Substitutions in an antibody Fv against a heavy-metal-associated domain

Our target was a heavy-metal-associated domain-containing protein from Chloroflexota.

The target sequence, possibly a single domain of it: MESKTFKVPNMTCNGCVSTVRSEIEQLAGIVNVDINKPAQLVTVEWNTPASWDLIEKALIEIEYAPEEA

The starting Fv, with VH and VL each numbered sequentially: VH: EVQLVESGGGLVQPGGSLRLSCAASGFTLSSYLIHWVRQAPGKGLEWVAVVLLDRSIINYADSVKGRFTISADTSKNTAYLQMNSLRAEDTAVYYCSRLGGPDVSFFAYWGQGTLVTVSS VL: DIQMTQSPSSLSASVGDRVTITCRASQDINRRLAWYQQKPGKAPKLLIYSASNLQSGVPSRFSGSRSGTDFTLTISSLQPEDFATYYCQQRNYLYFSWTFGQGTKVEIK

Backbone model:
């Protein structure tokens, strides 16, 4: 199981949090998604077939591009 | 108010080139995915290309790969589609489009379109 | 690549009819599907996003649903302004690409 914490600067509203969570959770292999909205931080835990590259692509596609925390 | 305005369409011979422009207003273009979508007369919609300038991300549909180049100029808040080696099947109305914002991750904003006709 | 098979290609209906249009994805796309309306000479207009969410300003007679890879656009009571062509459209991060169905033309009976 792998884990990463990253920042999503565009995540500024409750609907934004729901969108980010939903898009990540749609990927196969996601174990957990924890979101700290005030800090705009997301922590994801996953197994294969999920990967960081796939999580990043999914977020970029919806204009929630991640940044380093 | 978010607006997109396409220009640069016209009549061109097969093998020729055209550059389309998508002028954006009401938002900073470089921070958004800017798409080109085309529609041949009497036909359906076909996605063509995308750019996200801030991340240097570009992709193309297979039908245009190697012939079309998408770019943008932040100083003019404008995206471009350079179309080379044009073919009759490239005849279409070309739209630029953007996603709807934080909660709407699909094409909510469209320009009026610009017609490209590739004919002898 | 993901193919979108939209049906029917055309239909005739009367004002007040319930209209149903379907799209089938060749692979699982979860909820990454939208529906658009297009009238002649106009740009497409977003109706439904993320399979079932109604876009702002779109009348509530429009609805979308998902069952696996099958997606449905429903117009509960067809109005004169609803005669148009409708497209489904998917997005897919695996290919970083966007694909439309071929369209469904809704005509006056």
């Amino acid at each position: 199981m792998e884990s990463k914490t990253f920042k999503v600067p565009n995540m500024t509203c409750n609907g934004c949090v729901s969108t980010v969570r939903s898009e990540i959770e749609q990927l196969a292999g996601i174990v957990n998604v924890d979101i700290n909205k005030p800090a705009q931080l997301v922590t994801v835990e996953w197994n294969t077939p999920a990967s960081w590259d796939l999580i990043e692509k999914a977020l970029i596609e919806i204009e929630y591009a991640p940044e380093e925390a | 108010e978010v607006q997109l305005v396409e220009s640069g369409g016209g009549l061109v011979q097969p093998g020729g080139s055209l550059r389309l422009s998508c002028a954006a207003s009401g938002f900073t273009l470089s921070s958004y995915l800017i798409h080109w979508v085309r529609q041949a007369p009497g036909k359906g919609l076909e996605w063509v290309a995308v750019v996200l300038l801030d991340r240097s991300i570009i992709n193309y549909a297979d039908s245009v790969k190697g012939r079309f180049t998408i770019s943008a100029d932040t100083s003019k808040n404008t995206a471009y589609l350079q179309m080379n080696s044009l073919r009759a099947e490239d005849t279409a109305v070309y739209y630029c489009s953007r996603l709807g914002g934080p909660d709407v991750s699909f094409f909510a904003y469209w320009g009026q379109g610009t017609l490209v006709t590739v004919s002898s | 690549d993901i193919q979108m098979t939209q049906s029917p290609s055309s239909l005739s209906a009367s004002v007040g009819d319930r209209v149903t249009i379907t799209c089938r994805a060749s692979q699982d796309i979860n909820r990454r599907l939208a529906w658009y309306q297009q009238k002649p000479g106009k740009a497409p207009k977003l109706l439904i996003y993320s399979a079932s969410n109604l876009q702002s300003g779109v009348p509530s007679r429009f609805s979308g649903s998902r069952s696996g890879t099958d997606f449905t656009l429903t117009i509960s009571s067809l109005q004169p302004e609803d005669f148009a062509t409708y497209y489904c459209q998917q997005r897919n991060y695996l290919y970083f690409s966007w694909t439309f169905g071929q369209g469904t033309k809704v005509e006056i009976k």

Every structure and binding outcome here is a prediction from modelling, not a measurement.

We began with VH L52K, in CDR-H2. Think of it as a large downgrade in predicted binding from the starting design, which remained our reference, meaning the best design so far. The leucine had only grazed target I60, yet with lysine the complex could not be modelled reliably. So light a contact hardly explains the loss, though a charge may be unwelcome beside that hydrophobic side chain.

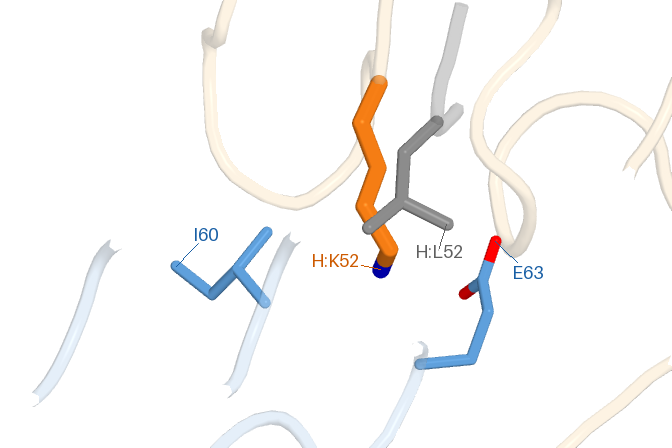
VH L52K is shown near target I60 and E63, with the old side chain gray, the new one orange and target residues blue. Dashes in these pictures mark polar contacts in a single prediction; a bond that most other predictions lack is treated as absent in the text.

Next under evaluation was VH L99E/VL W98K, and the result was a much looser predicted binder than the reference. VH L99 had rested against target I62 and E63, and VL W98 against target E61. The variant had no dependable pose. Two hydrophobic contact residues had become charged, one of them an acid beside target E63, but we cannot divide the blame.

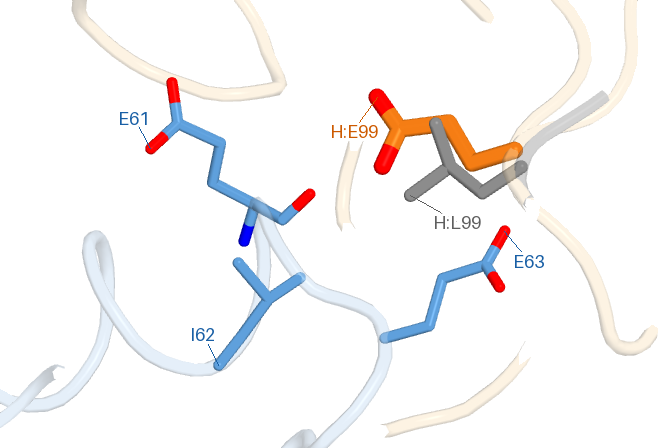
VH L99E is laid onto the earlier design's pose, beside target E61, I62 and E63.

VL Y93L, in CDR-L3, probably impaired binding, going by the prediction. The tyrosine had covered target L27, L54, K57 and A58 and made a backbone hydrogen bond to target E61. Leucine may have fitted that largely nonpolar patch less well, but the modelled complex was too uncertain to show how.

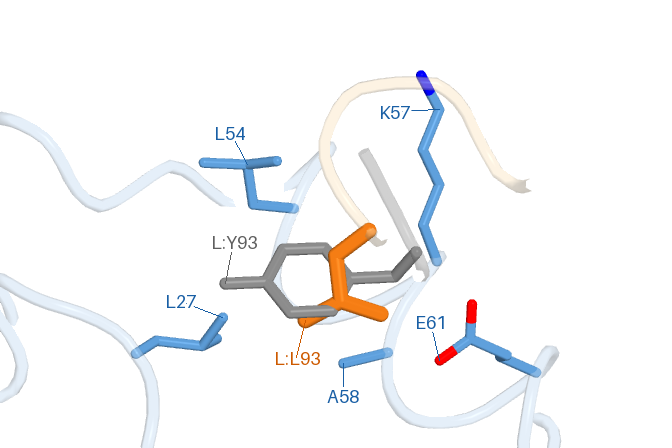
VL Y93L is shown with target L27, L54, K57, A58 and E61.

As for VL F96L, in the same loop, predicted binding suffered badly. The phenylalanine had lain against target I60 and E61, and with leucine no convincing arrangement emerged. Since leucine is also hydrophobic, the size and flat shape of the ring presumably mattered too.

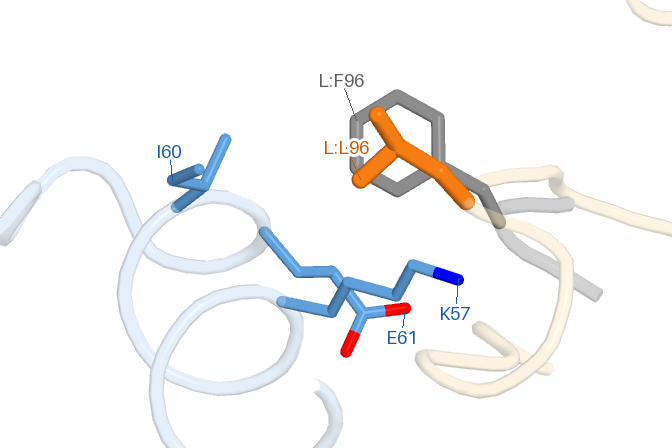
VL F96L is shown with target K57, I60 and E61.

For VH S105W, in CDR-H3, the affinity forecast was a steep decline from the reference. The serine had sat against target I62, while the tryptophan variant could not be placed with confidence. A hydrophobic neighbour does not guarantee room for a large ring, and crowding is a plausible reading.

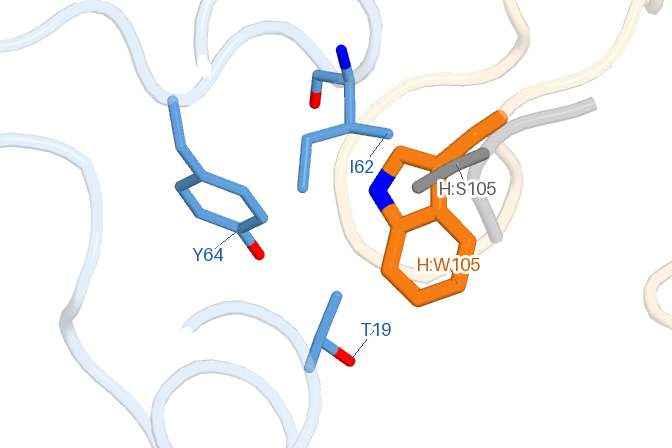
VH S105W is shown with target T19, I62 and Y64.

Now take VH Y32K/VL Y93V, and think of it as an upgrade to predicted binding. In CDR-H1, the tyrosine had simply leaned on target E63; lysine kept that contact and added a salt bridge. VL V93 still met target L54, K57 and A58, but gave up target L27 and the backbone hydrogen bond to target E61.

Elsewhere, hydrogen bonding to target Q26 passed from VL R32 to VL N30 and R31. VH R55 gained a bond to the backbone of target A65, while VH D103 lost its bond to that of target C16. Pairing a positive charge with the target's acid is an attractive explanation, although the lysine was never tried alone. This design became the reference.

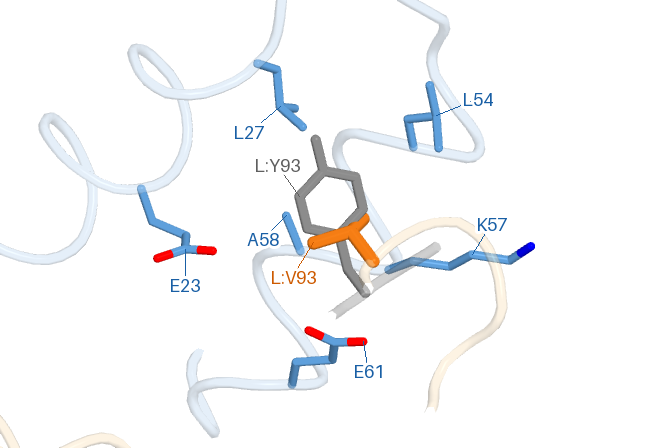
VL Y93V is shown with target E23, L27, L54, K57, A58 and E61.

With VH L99R/VL R31N under evaluation, we got a far looser predicted binder than the new reference. The arginine kept the leucine's contacts with target I62 and E63, adding a hydrogen bond to the backbone of the former and a salt bridge to the latter. However, VL residue 31 lost its backbone hydrogen bond to target Q26, and VH P102 and D103 lost hydrogen bonds to target Y64 and T19. The new salt bridge apparently could not pay for the disturbance elsewhere.

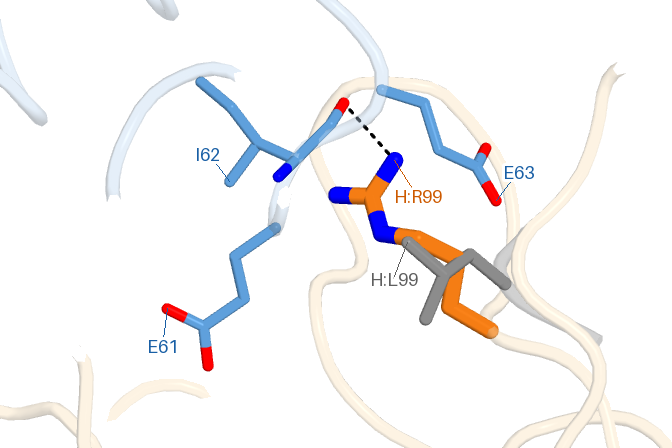
VH L99R is shown with target E61, I62 and E63.

VH S31N, in CDR-H1, probably improved binding, according to the modelling. Neither serine nor asparagine touched the target consistently, so the contacts do not explain the gain. The substitution was carried forward in the reference.

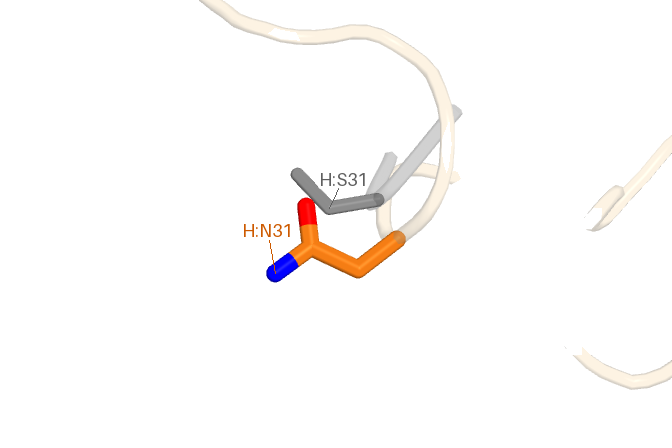
VH S31N is shown, with no target residue close enough to be drawn.

When it came to VH K32Y/VL V93Y, predicted binding suffered heavily. Restoring both original tyrosines removed the salt bridge to target E63, and VL residue 93 regained target L27 while losing target K57. Hydrogen bonds returned from VL R32 to target Q26 and from the VL N92 backbone to target E61, but evidently did not compensate. This supported the lysine and valine as a pair, and both stayed.

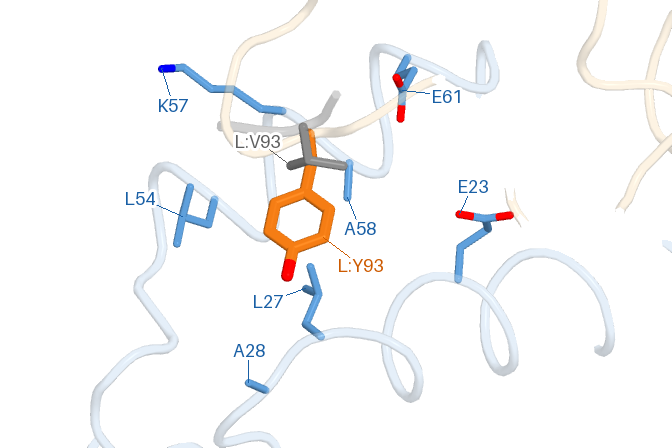
VL V93Y is shown with target E23, L27, A28, L54, K57, A58 and E61.

For VH D103E, in CDR-H3, computed affinity showed an improvement over the reference. Aspartate had hydrogen-bonded to target T19, whereas glutamate settled against target G15. The charge was unchanged, so the extra methylene may have helped it reach the helix surface left open by glycine's lack of a side chain. This design became the reference.

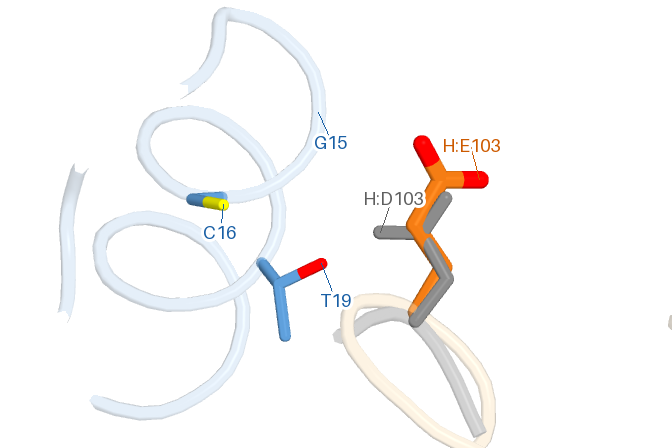
VH D103E is shown with target G15, C16 and T19.

Think of VL F96R as a downgrade to predicted binding. The ring's contacts with target I60 and E61 gave way to a glancing touch on target K57. Nearby, VL V93 left target L54 and VL L94 lost its backbone hydrogen bond to target K57, although VL R32 gained a salt bridge to target E23. The phenylalanine may therefore have helped seat the whole of CDR-L3.

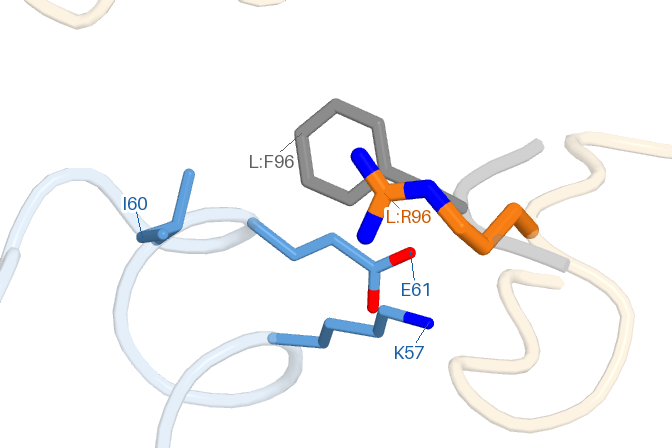
VL F96R is shown with target K57, I60 and E61.

Then it was the turn of VH K32Y/VH L99I, which gave a much looser predicted binder than the reference. Isoleucine met target I62 and E63 as leucine had, and tyrosine still touched target E63, but the salt bridge was gone. So were the backbone hydrogen bonds from VH P102 to target Y64 and from VL L94 to target K57. That fits a role for the lysine, though isoleucine's different branching could also have contributed.

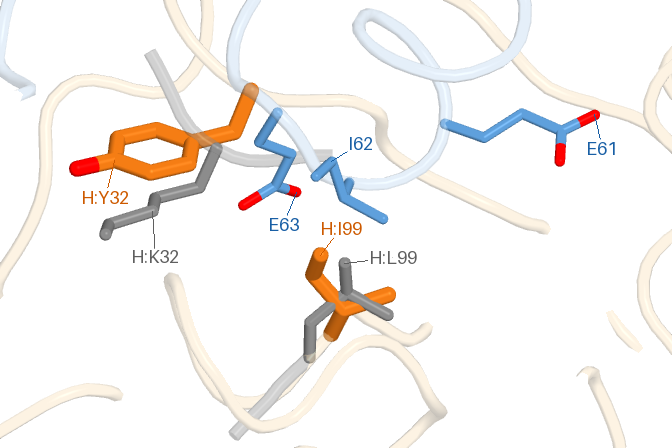
VH K32Y/VH L99I is shown with target E61, I62 and E63.

VH L33E, in CDR-H1, probably impaired binding, and the predicted loss was large. The leucine had nestled against target E61 and E63, with a backbone hydrogen bond to the latter. The glutamate variant yielded no trustworthy complex. Repulsion from those two acids is a likely reason.

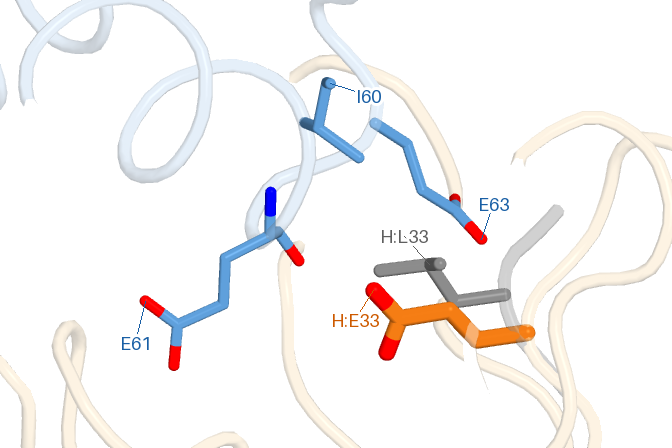
VH L33E is shown with target I60, E61 and E63.

On the matter of VL N92R, in CDR-L3, predicted binding suffered greatly. Both asparagine and arginine only brushed target E61, but the neighbours changed. VL R91 lost its salt bridge to that glutamate, VL W98 lost contact with it, and VL L94 lost its bond to target K57. Even near an acid, an added positive residue seems able to unsettle an existing network.

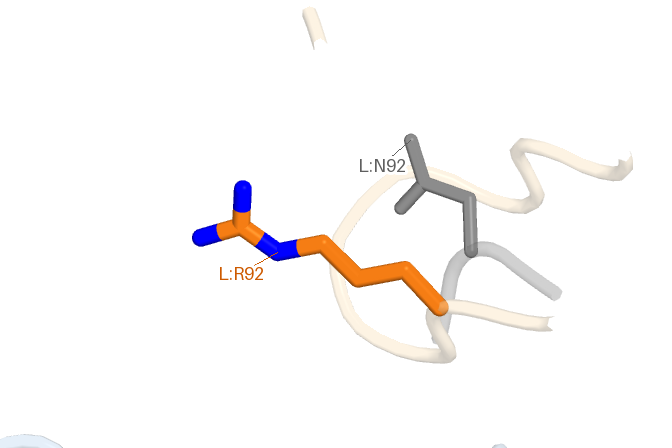
VL N92R is shown, with no target residue close enough to be drawn.

For VH E103G/VL R31Y, the affinity prediction was a sharp decline from the reference. Glycine traded the contact with target G15 for a hydrogen bond between its backbone and that of target I62. The tyrosine scarcely reached target Q26, where arginine had made a backbone hydrogen bond. Meanwhile VH L33 came away from target E63, and VH L99 from target I62. A more flexible CDR-H3 may have shifted the fit, but neither substitution was isolated.

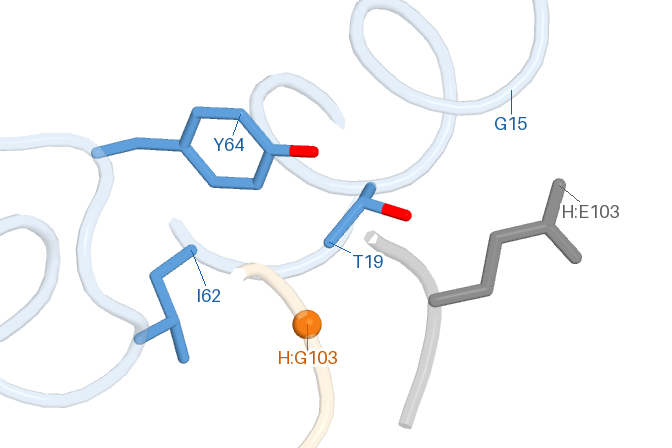
VH E103G is shown with target G15, T19, I62 and Y64.

Consider VL F96Y, which amounted to a large downgrade in predicted binding. Tyrosine kept the contacts with target I60 and E61 and added target K57, so the contacts alone do not account for it. Perhaps its hydroxyl was costly to bury or to accommodate.

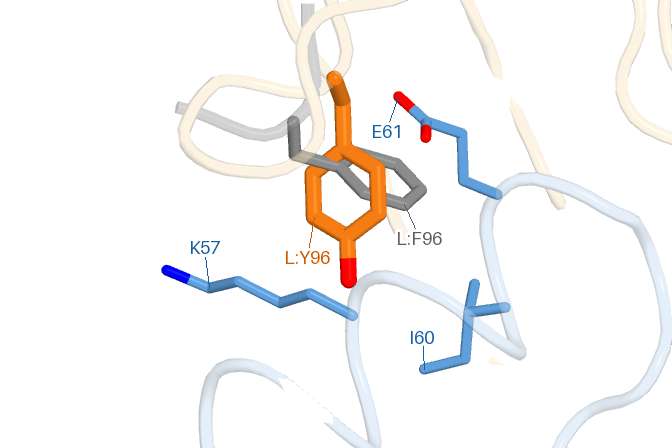
VL F96Y is shown with target K57, I60 and E61.

Evaluating VH R55K, in CDR-H2, gave a binder predicted to be about as tight as the reference. Arginine had lain against target A65 and hydrogen-bonded to the backbone of target P66; lysine instead formed a salt bridge with target E67. The two ways of holding this loop seemed roughly equivalent, and the reference kept its arginine.

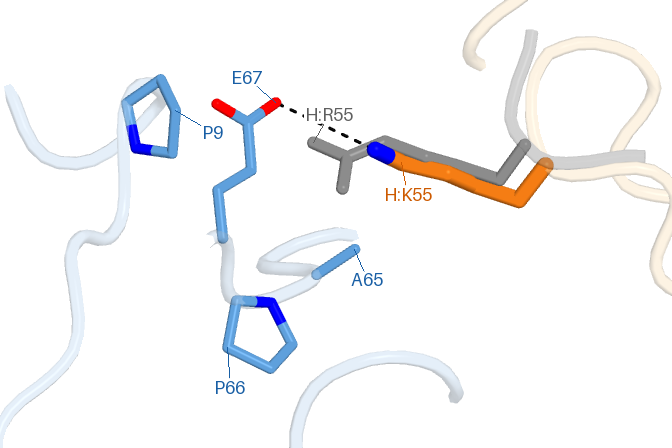
VH R55K is shown with target P9, A65, P66 and E67.

VL R31L, in CDR-L1, probably made no real difference to binding, as modelled. Leucine retained the backbone hydrogen bond to target Q26 and also rested against that residue. A backbone bond need not depend on arginine's charge, which may explain the tolerance, although it was lost in the paired designs with asparagine or tyrosine here. The reference was unchanged.

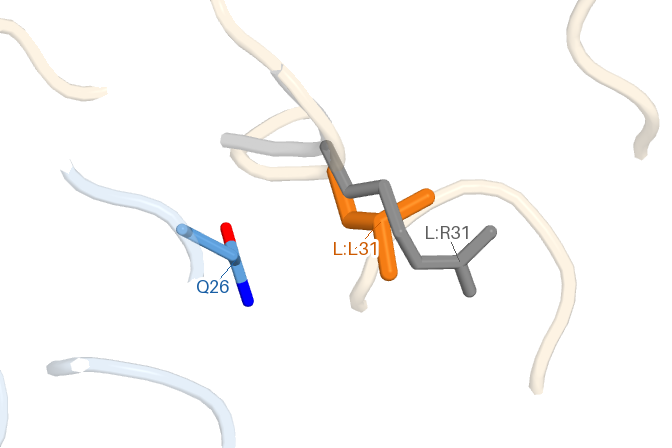
VL R31L is shown with target Q26.

The best design overall thus carried VH S31N/VH Y32K/VH D103E/VL Y93V. It was predicted to bind far better than the start, and its interface was modelled with confidence.

Its sequence: VH: EVQLVESGGGLVQPGGSLRLSCAASGFTLSNKLIHWVRQAPGKGLEWVAVVLLDRSIINYADSVKGRFTISADTSKNTAYLQMNSLRAEDTAVYYCSRLGGPEVSFFAYWGQGTLVTVSS VL: DIQMTQSPSSLSASVGDRVTITCRASQDINRRLAWYQQKPGKAPKLLIYSASNLQSGVPSRFSGSRSGTDFTLTISSLQPEDFATYYCQQRNVLYFSWTFGQGTKVEIK

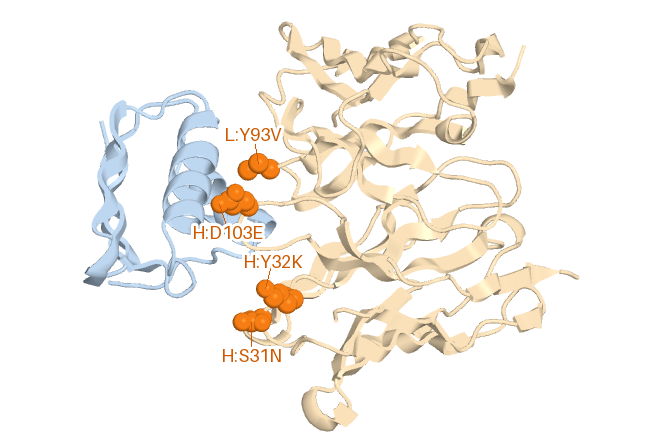
The whole final complex is shown with the target pale blue, the binder pale orange and the side chains that differ from the start as orange spheres.

So what does this target want? The predictions favor a binder that grips target I60 through E63 with closely fitting hydrophobic side chains and well-placed positive charges. VH K32 paired with target E63, and VL R91 with target E23 and E61. Around them, VH L33, I57 and L99 and VL F96 and W98 supplied the packing. Phenylalanine was preferred to every alternative tried at VL 96, and small serine to tryptophan at VH 105.

Toward the edges, the predictions favor glutamate at VH 103 against target G15, valine at VL 93 when accompanied by VH K32, and, for unexplained reasons, asparagine at VH 31. They allow arginine or lysine at VH 55, and arginine or leucine at VL 31. They argue against an acid at VH 33, lysine at VH 52 and arginine at VL 92, and, on the evidence of paired substitutions only, against replacing VH L99 or VL W98. Acidic as this surface is, they favor keeping its hydrophobic contacts over exchanging them for more charge.